Client: The target is a bacterial UBC core domain-containing protein: MGPRKKVRLQKDYEELVGLTQGRTGLIKFDHRGNPPTYYKFTITLTGLKLEGDRAIQTSFHQFELKLGSHYPSEPPDVTWLTPIFHPNIRGQAVCHSQQWSPAWSLADFVIELGDMIRMDKFNVKSPLDRKASTWADKNREHFPVDQRSLRPPEVRISIRPKPKK

The starting design is an 87-residue minibinder: QDESDSDEDEGGPYSPRARRWRQRNRLKYAEQLRARYQEAKAAGDEAAARAIAAEALDFFSHSENRHLLEDPKLRDLAQEVLELLQQ

Backbone model:
Amino acid sequence: MGPRKKVRLQKDYEELVGLTQGRTGLIKFDHRGNPPTYYKFTITLTGLKLEGDRAIQTSFHQFELKLGSHYPSEPPDVTWLTPIFHPNIRGQAVCHSQQWSPAWSLADFVIELGDMIRMDKFNVKSPLDRKASTWADKNREHFPVDQRSLRPPEVRISIRPKPKK
Amino acid sequence: QDESDSDEDEGGPYSPRARRWRQRNRLKYAEQLRARYQEAKAAGDEAAARAIAAEALDFFSHSENRHLLEDPKLRDLAQEVLELLQQ
């Protein structure tokens, strides 16, 4: 492993630890390696799964990220572990809604996967799951409305009451 | 029918139509937070009320959601949850 890859992997880890610092604790992960090259994420966020032919809500999501020998030139290898009904996820395979760039932080990549979970991000033109794509195109009113932030809150919170009634 | 909404296809989740949809979802979510909080309070469920309050405070602590505090009902919610969580 080259020294620049080690620096990148360590920075990735530190930024991912930052994502776990939210008040609601929506993102957790286990990892292996030093610096880590394997992660297993748990995201608690409302998404969809099939129960028979019905799209129903589900809030427990797990996936693995593996950072291969060509990372970050190549994207993380994503393996989805829990049931999900999404146009760009089929079985364990994931096709991201936007193109990978080495300039992306790994934290931003994980945020995108979270936004996919809640149906904020998907692409119906080139789906992995055509049933999900067709359903999404026709059923926007039935999407989850979970808009909890996957990032920690801002450092200073200022909610100003109106000074006069 | 021939007027398909190509905005979705061109930009996916970042098209102008998708942005308008997400804005509506944020308002809807904020209204659901308020309703859930008031229901928990009416039921006397302090643990649930505090959990929902923490969720609401986190939501309003992000700049993309702050414009929602222009609504008096949501501003009142934000003030009440701040007071509750200071205890």

How does it sit?

Consultant: Binder helix 1 lies along the target from R140 to R148, with R22 reaching target D120. Binder helix 2 meets target R23, Q147 and R148, loop residue H62 sits by target S149 to P153, and helix 4 touches target I159. These structures are computed, not measured, as is every verdict on whether a change strengthens, weakens or maintains binding. Each round is compared with the template, the best design so far.

Client: What about L57F, H62W and R66F?

Consultant: Binder L57 touches target R23, H62 hydrogen-bonds to target S149 and meets R151 and P153, and R66 grazes target S158. The variant ranks far worse and is dropped. It has no reliable pose, so crowding by the larger rings is only a guess.

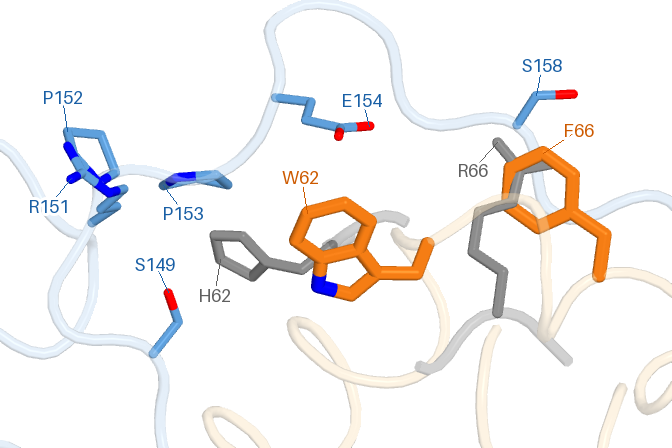
H62W and R66F overlaid on the template's pose near target S149, P153 and S158, with old side chains gray, new ones orange and target residues blue. Dashes in these pictures mark polar contacts in a single prediction; only those that persist from model to model count as bonds in the text.

Client: And W21F, N25R and Y29F, in helix 1?

Consultant: W21 rests on target R140 and E141, N25 on V145 and Q147, and Y29 on Q147 and R148. The set is predicted to be advantageous and becomes the template. F21 meets target R140 and F143, and F29 covers D146 to R148. R25 forms a salt bridge with target D120 and hydrogen-bonds to the backbone of M119 and P144. Arginine's reach and charge plausibly help, though the rings may contribute too.

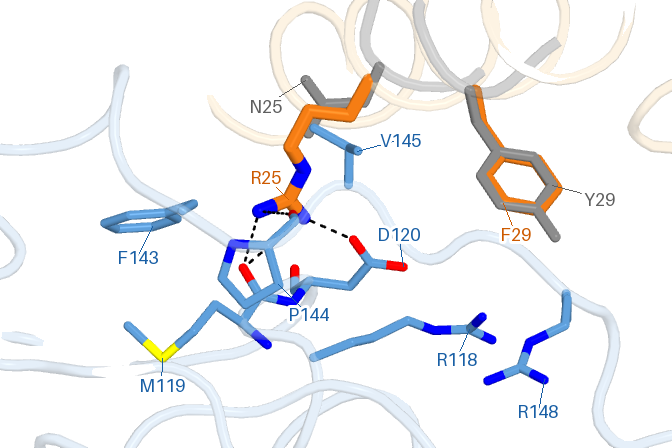
N25R and Y29F with target D120, P144 and R148.

Client: What of K28L in helix 1, with S63R and R66L in helix 3?

Consultant: K28 touches target V145, S63 hydrogen-bonds to target E154, and R66 skims V155 and S158. This ranks better, and all three are carried forward. L28 stays on V145, R63 keeps the backbone hydrogen bond to E154, and both R63 and L66 lie against V155. Covering the target's valines with nonpolar carbon is a likely benefit.

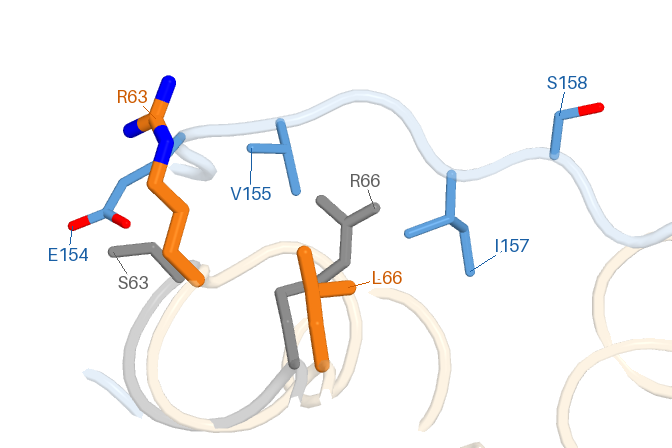
S63R and R66L with target E154 and V155.

Client: How do F21L, R26V and R63Y fare?

Consultant: F21 contacts target R140 and F143, R26 contacts Q147, and R63 holds E154 and V155. These changes are predicted to destabilize the complex, so the template stays. V26 and Y63 keep those partners, but L21 loses F143. The missing ring may matter, as may removing two positive charges.

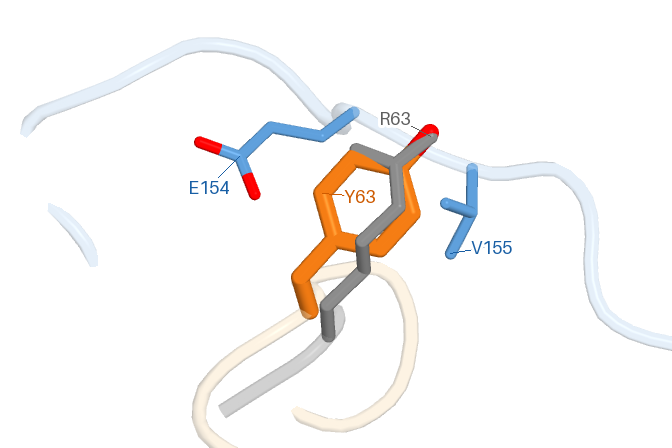
R63Y with target E154 and V155.

Client: Suppose we make E55T, E64K and Q79R.

Consultant: E55 in helix 2 brushes target R148, E64 has no lasting partner, and Q79 in helix 4 touches target I159. The combination is predicted to stabilize the complex and is the new template. T55 settles against R148, while K64 stays free. R79 runs along target I159, P161 and K162 and hydrogen-bonds to the R160 backbone. That longer grip may outweigh the like charge of K162 and two losses: binder L57's contact with target R23, and H62's hydrogen bond to S149.

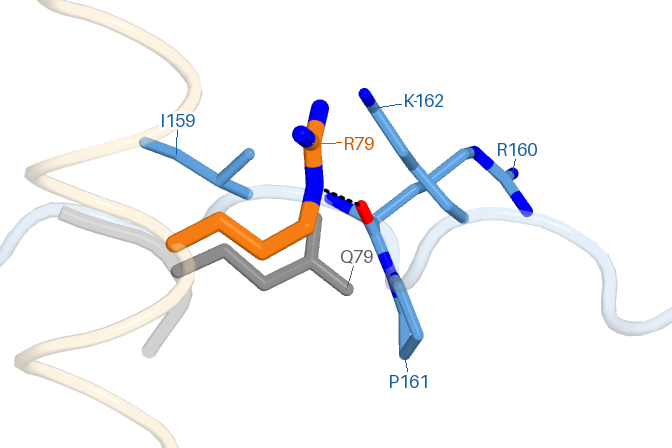
Q79R with target I159 to K162.

Client: What about D5E, K41M and D71Q?

Consultant: None of these binder residues holds the target. The changes are predicted to be tolerated, ranking about level, and are not kept. The replacements make no lasting contact either, which probably explains it.

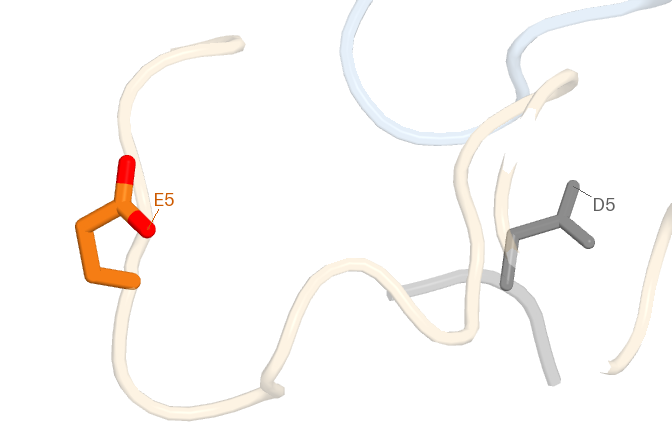
D5E, with the old binder overlaid on the new pose and no target residue near enough to draw.

Client: And D5E with G11D and A54E?

Consultant: Of these, only G11, in the binder's opening loop, reaches the target, grazing F122. The ranking is essentially unchanged, as is the template. D11 gains a salt bridge with target K125, but an exposed charge pair on a presumably flexible loop may be worth little.

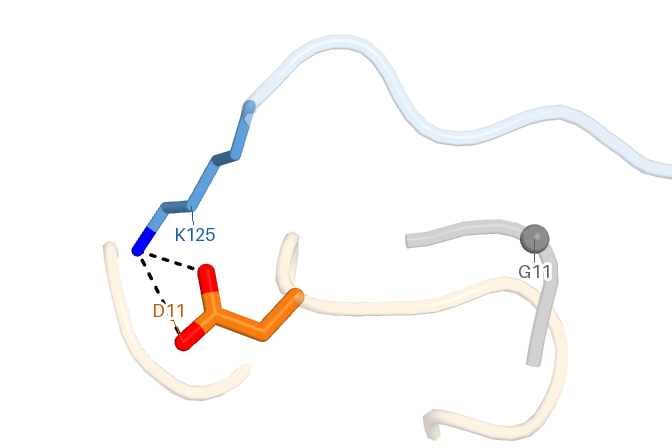
G11D with target K125, the old binder overlaid on the new pose.

Client: How about D5E, D7S and G12S?

Consultant: All lie in that loop without steady partners. They are predicted to be tolerated, with no gain to carry forward. The new residues also stay off the target.

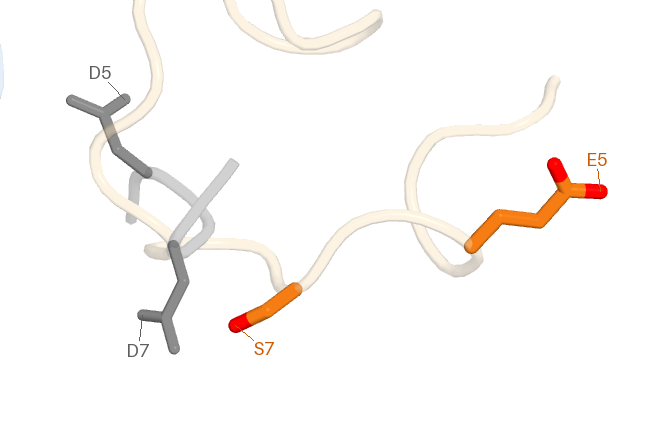
D5E and D7S, with the old binder overlaid on the new pose and no target residue near enough to draw.

Client: What happens with E10L, L57Y and L82F?

Consultant: E10 is free, L57 now touches target I157, and L82 in helix 4 spans I157 and I159. The variant ranks worse and is set aside. L10 stays free, Y57 meets target R23 instead, F82 loses I159, and binder L66 loses V155. Rings may fit this nonpolar stretch less well than leucines.

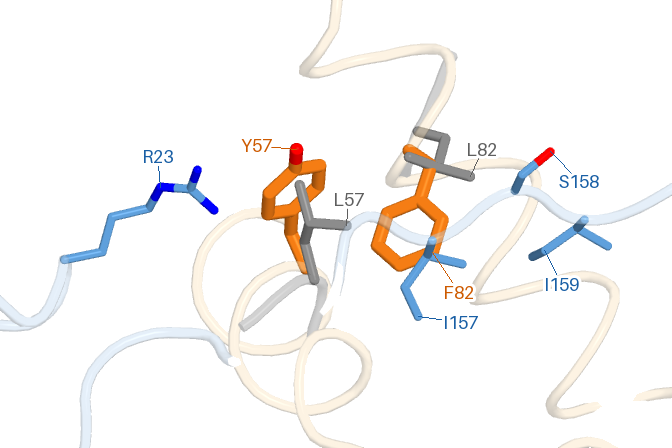
L82F and L57Y with target R23, I157 and I159.

Client: And F21L, L28K and H62Q?

Consultant: F21 lies on target R140 and F143, L28 now only brushes V145, and H62 meets S149, R151, P153 and E154. The set is predicted to be damaging and is not adopted. K28 touches V145, and Q62 hydrogen-bonds to the backbone of target R151 and P152. L21 again loses F143, making it a suspect, though it never appears alone.

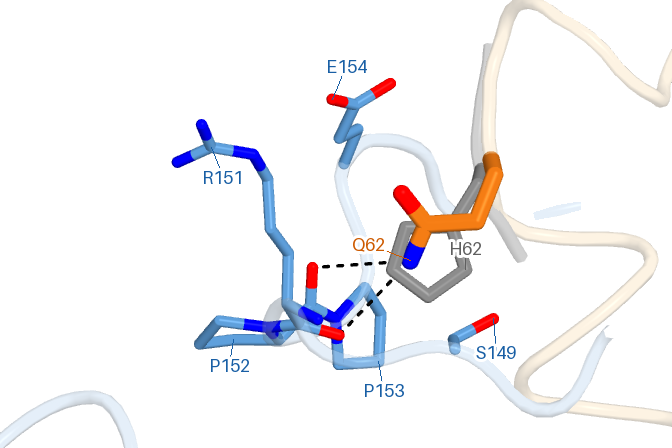
H62Q with target S149 and R151 to E154.

Client: What do D58W, L82V and E83D do?

Consultant: D58 in helix 2 skims target R23, S149 and P153, L82 spans I157 and I159, and E83 grazes P161. This ranks worse, leaving the template in place. W58 reaches target G22, T24, P152 and P153 and hydrogen-bonds to the S149 backbone, but V82 loses I159 and D83 loses P161. Shortening the helix 4 side chains may cost more than tryptophan adds.

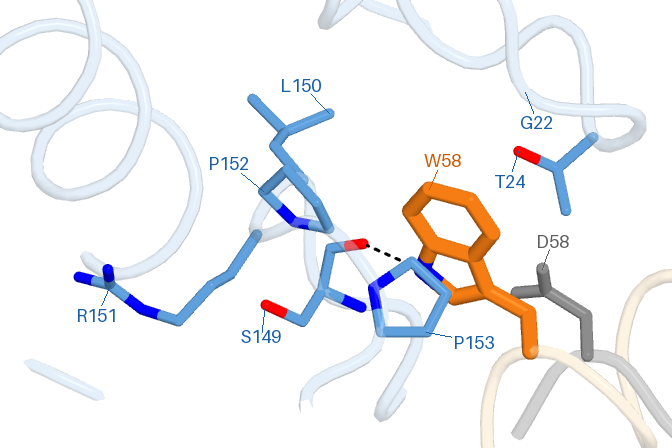
D58W with target G22, T24, S149, P152 and P153.

Client: What about E3S, E10D and F29L?

Consultant: E3 and E10 are free, while F29 covers target D146 to R148. The changes are predicted to be severely damaging and are discarded. No trustworthy pose emerges. F29L is the likeliest cause, since it alone alters a contact, removing a flat ring that suits this polar loop's backbone and side-chain stems.

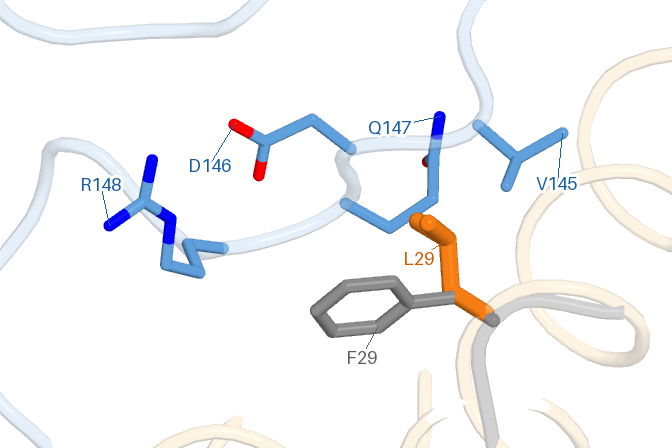
F29L overlaid on the template's pose beside target V145 to R148.

Client: And D5E, D7A and H62Q?

Consultant: Only H62 engages the target, at S149, R151, P153 and E154. These are predicted to be tolerated, and the template stands. Q62 again bonds to the R151 and P152 backbone, perhaps making up for the lost ring. That points to F21L or L28K in the earlier round with H62Q.

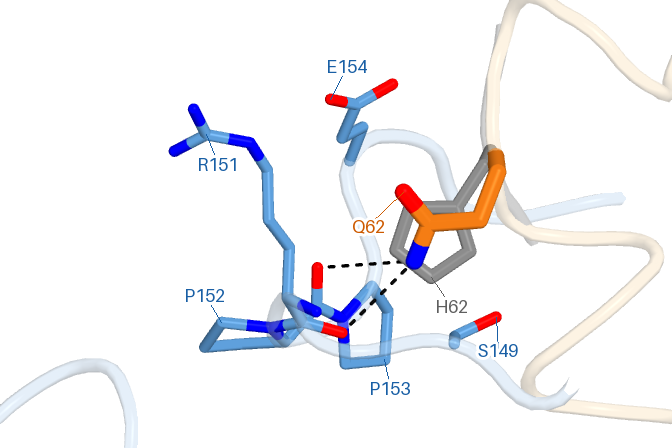
H62Q beside target S149 and R151 to E154.

Client: How do L28Y, F59N and A78P fare?

Consultant: L28 grazes target V145, F59 in helix 2 rests on Q147, and A78 skims I157 and I159. The variant ranks far worse and is dropped. Without a dependable pose, contacts cannot explain it. Proline could disrupt helix 4, and asparagine removes a ring from beside Q147.

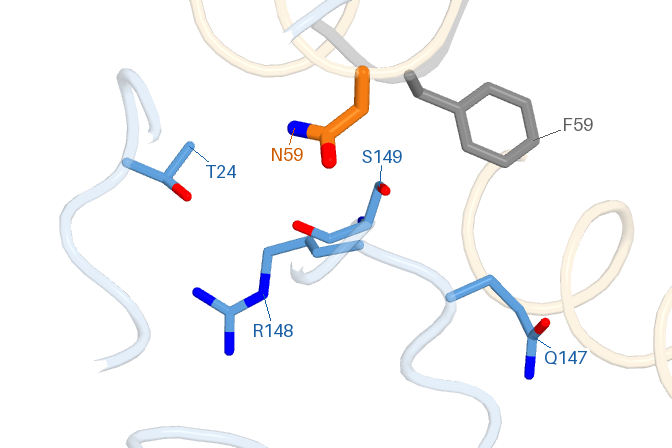
F59N overlaid on the template's pose near target Q147 to S149.

Client: What of D7A, G11D and H62Q?

Consultant: D7 is free, G11 brushes target F122, and H62 sits by S149, R151, P153 and E154. The ranking holds about level, so none is kept. Q62 repeats its backbone hydrogen bonds, while D11 finds no partner here, suggesting its earlier salt bridge is unreliable.

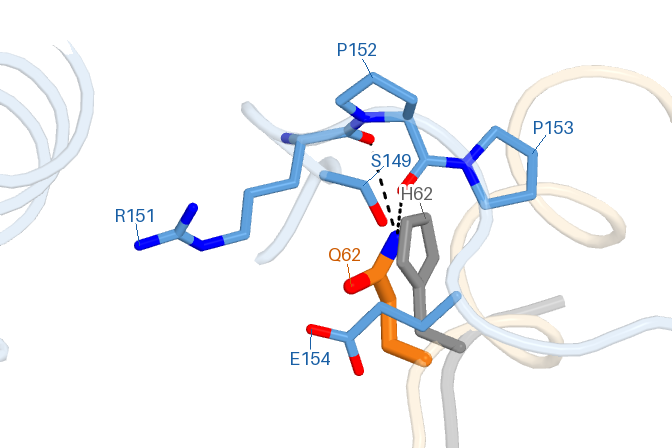
H62Q alongside target S149 and R151 to E154.

Client: And F21I, F29K and L82F?

Consultant: F21 holds target R140 and F143, F29 holds D146 to R148, and L82 holds I157 and I159. The set is predicted to destabilize the complex greatly and is rejected. The binder adopts a different pose, with I21 and K29 off the target and F82 against target V124 and K125. Losing both helix 1 rings probably unseats it.

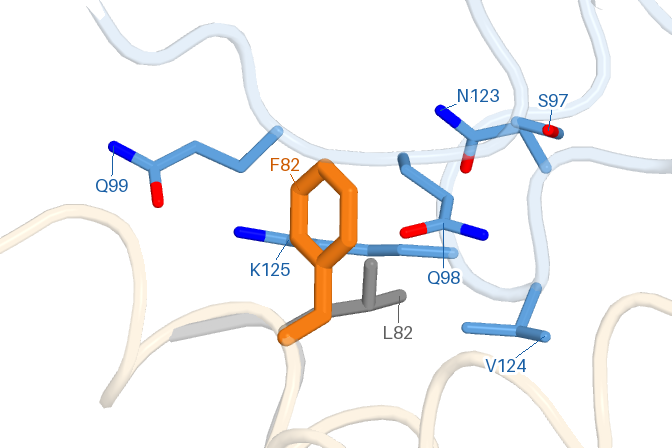
L82F with target V124 and K125, the old binder overlaid on the new pose.

Client: Which design is best overall?

Consultant: The template from round five, combining W21F, N25R, K28L, Y29F, E55T, S63R, E64K, R66L and Q79R. It ranks far better than the start, with a confidently predicted interface. Its sequence is: QDESDSDEDEGGPYSPRARRFRQRRRLLFAEQLRARYQEAKAAGDEAAARAIAATALDFFSHRKNLHLLEDPKLRDLAREVLELLQQ

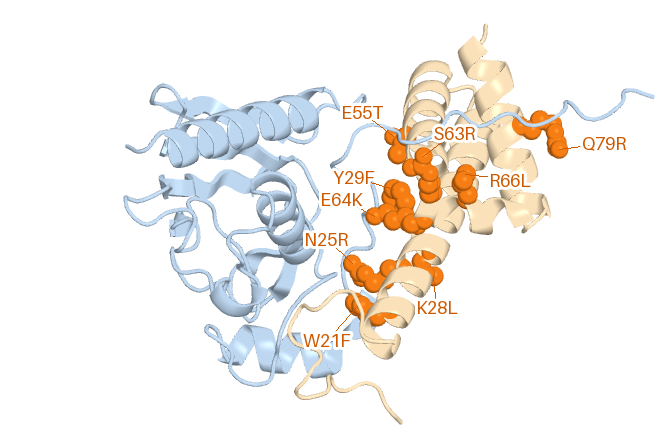
The final complex, with the target pale blue, the binder pale orange and side chains that differ from the start as orange spheres.

Client: So what does this target want?

Consultant: The predictions favor a binder that follows the target from R140 to K162, though grouped changes leave individual credit uncertain. They favor aromatic rings at binder 21, against target R140 and F143, and at 29 and 59, around Q147. Arginine suits binder 25, pairing with target D120 and nearby backbone, and 79, reaching the R160 backbone.

Binder 61 and 63 hydrogen-bond through their backbones to the target's E154 and V155 segment, and R63 adds a salt bridge to E154 in the final model. Histidine or glutamine serves at 62. Leucines at binder 57, 66 and 82 suit target V155, I157 and I159.

The predictions argue against giving up the rings at 21, 29 or 59, resizing those leucines, or placing tryptophan at 62 or proline in helix 4. Changes in the binder's opening loop show no predicted benefit.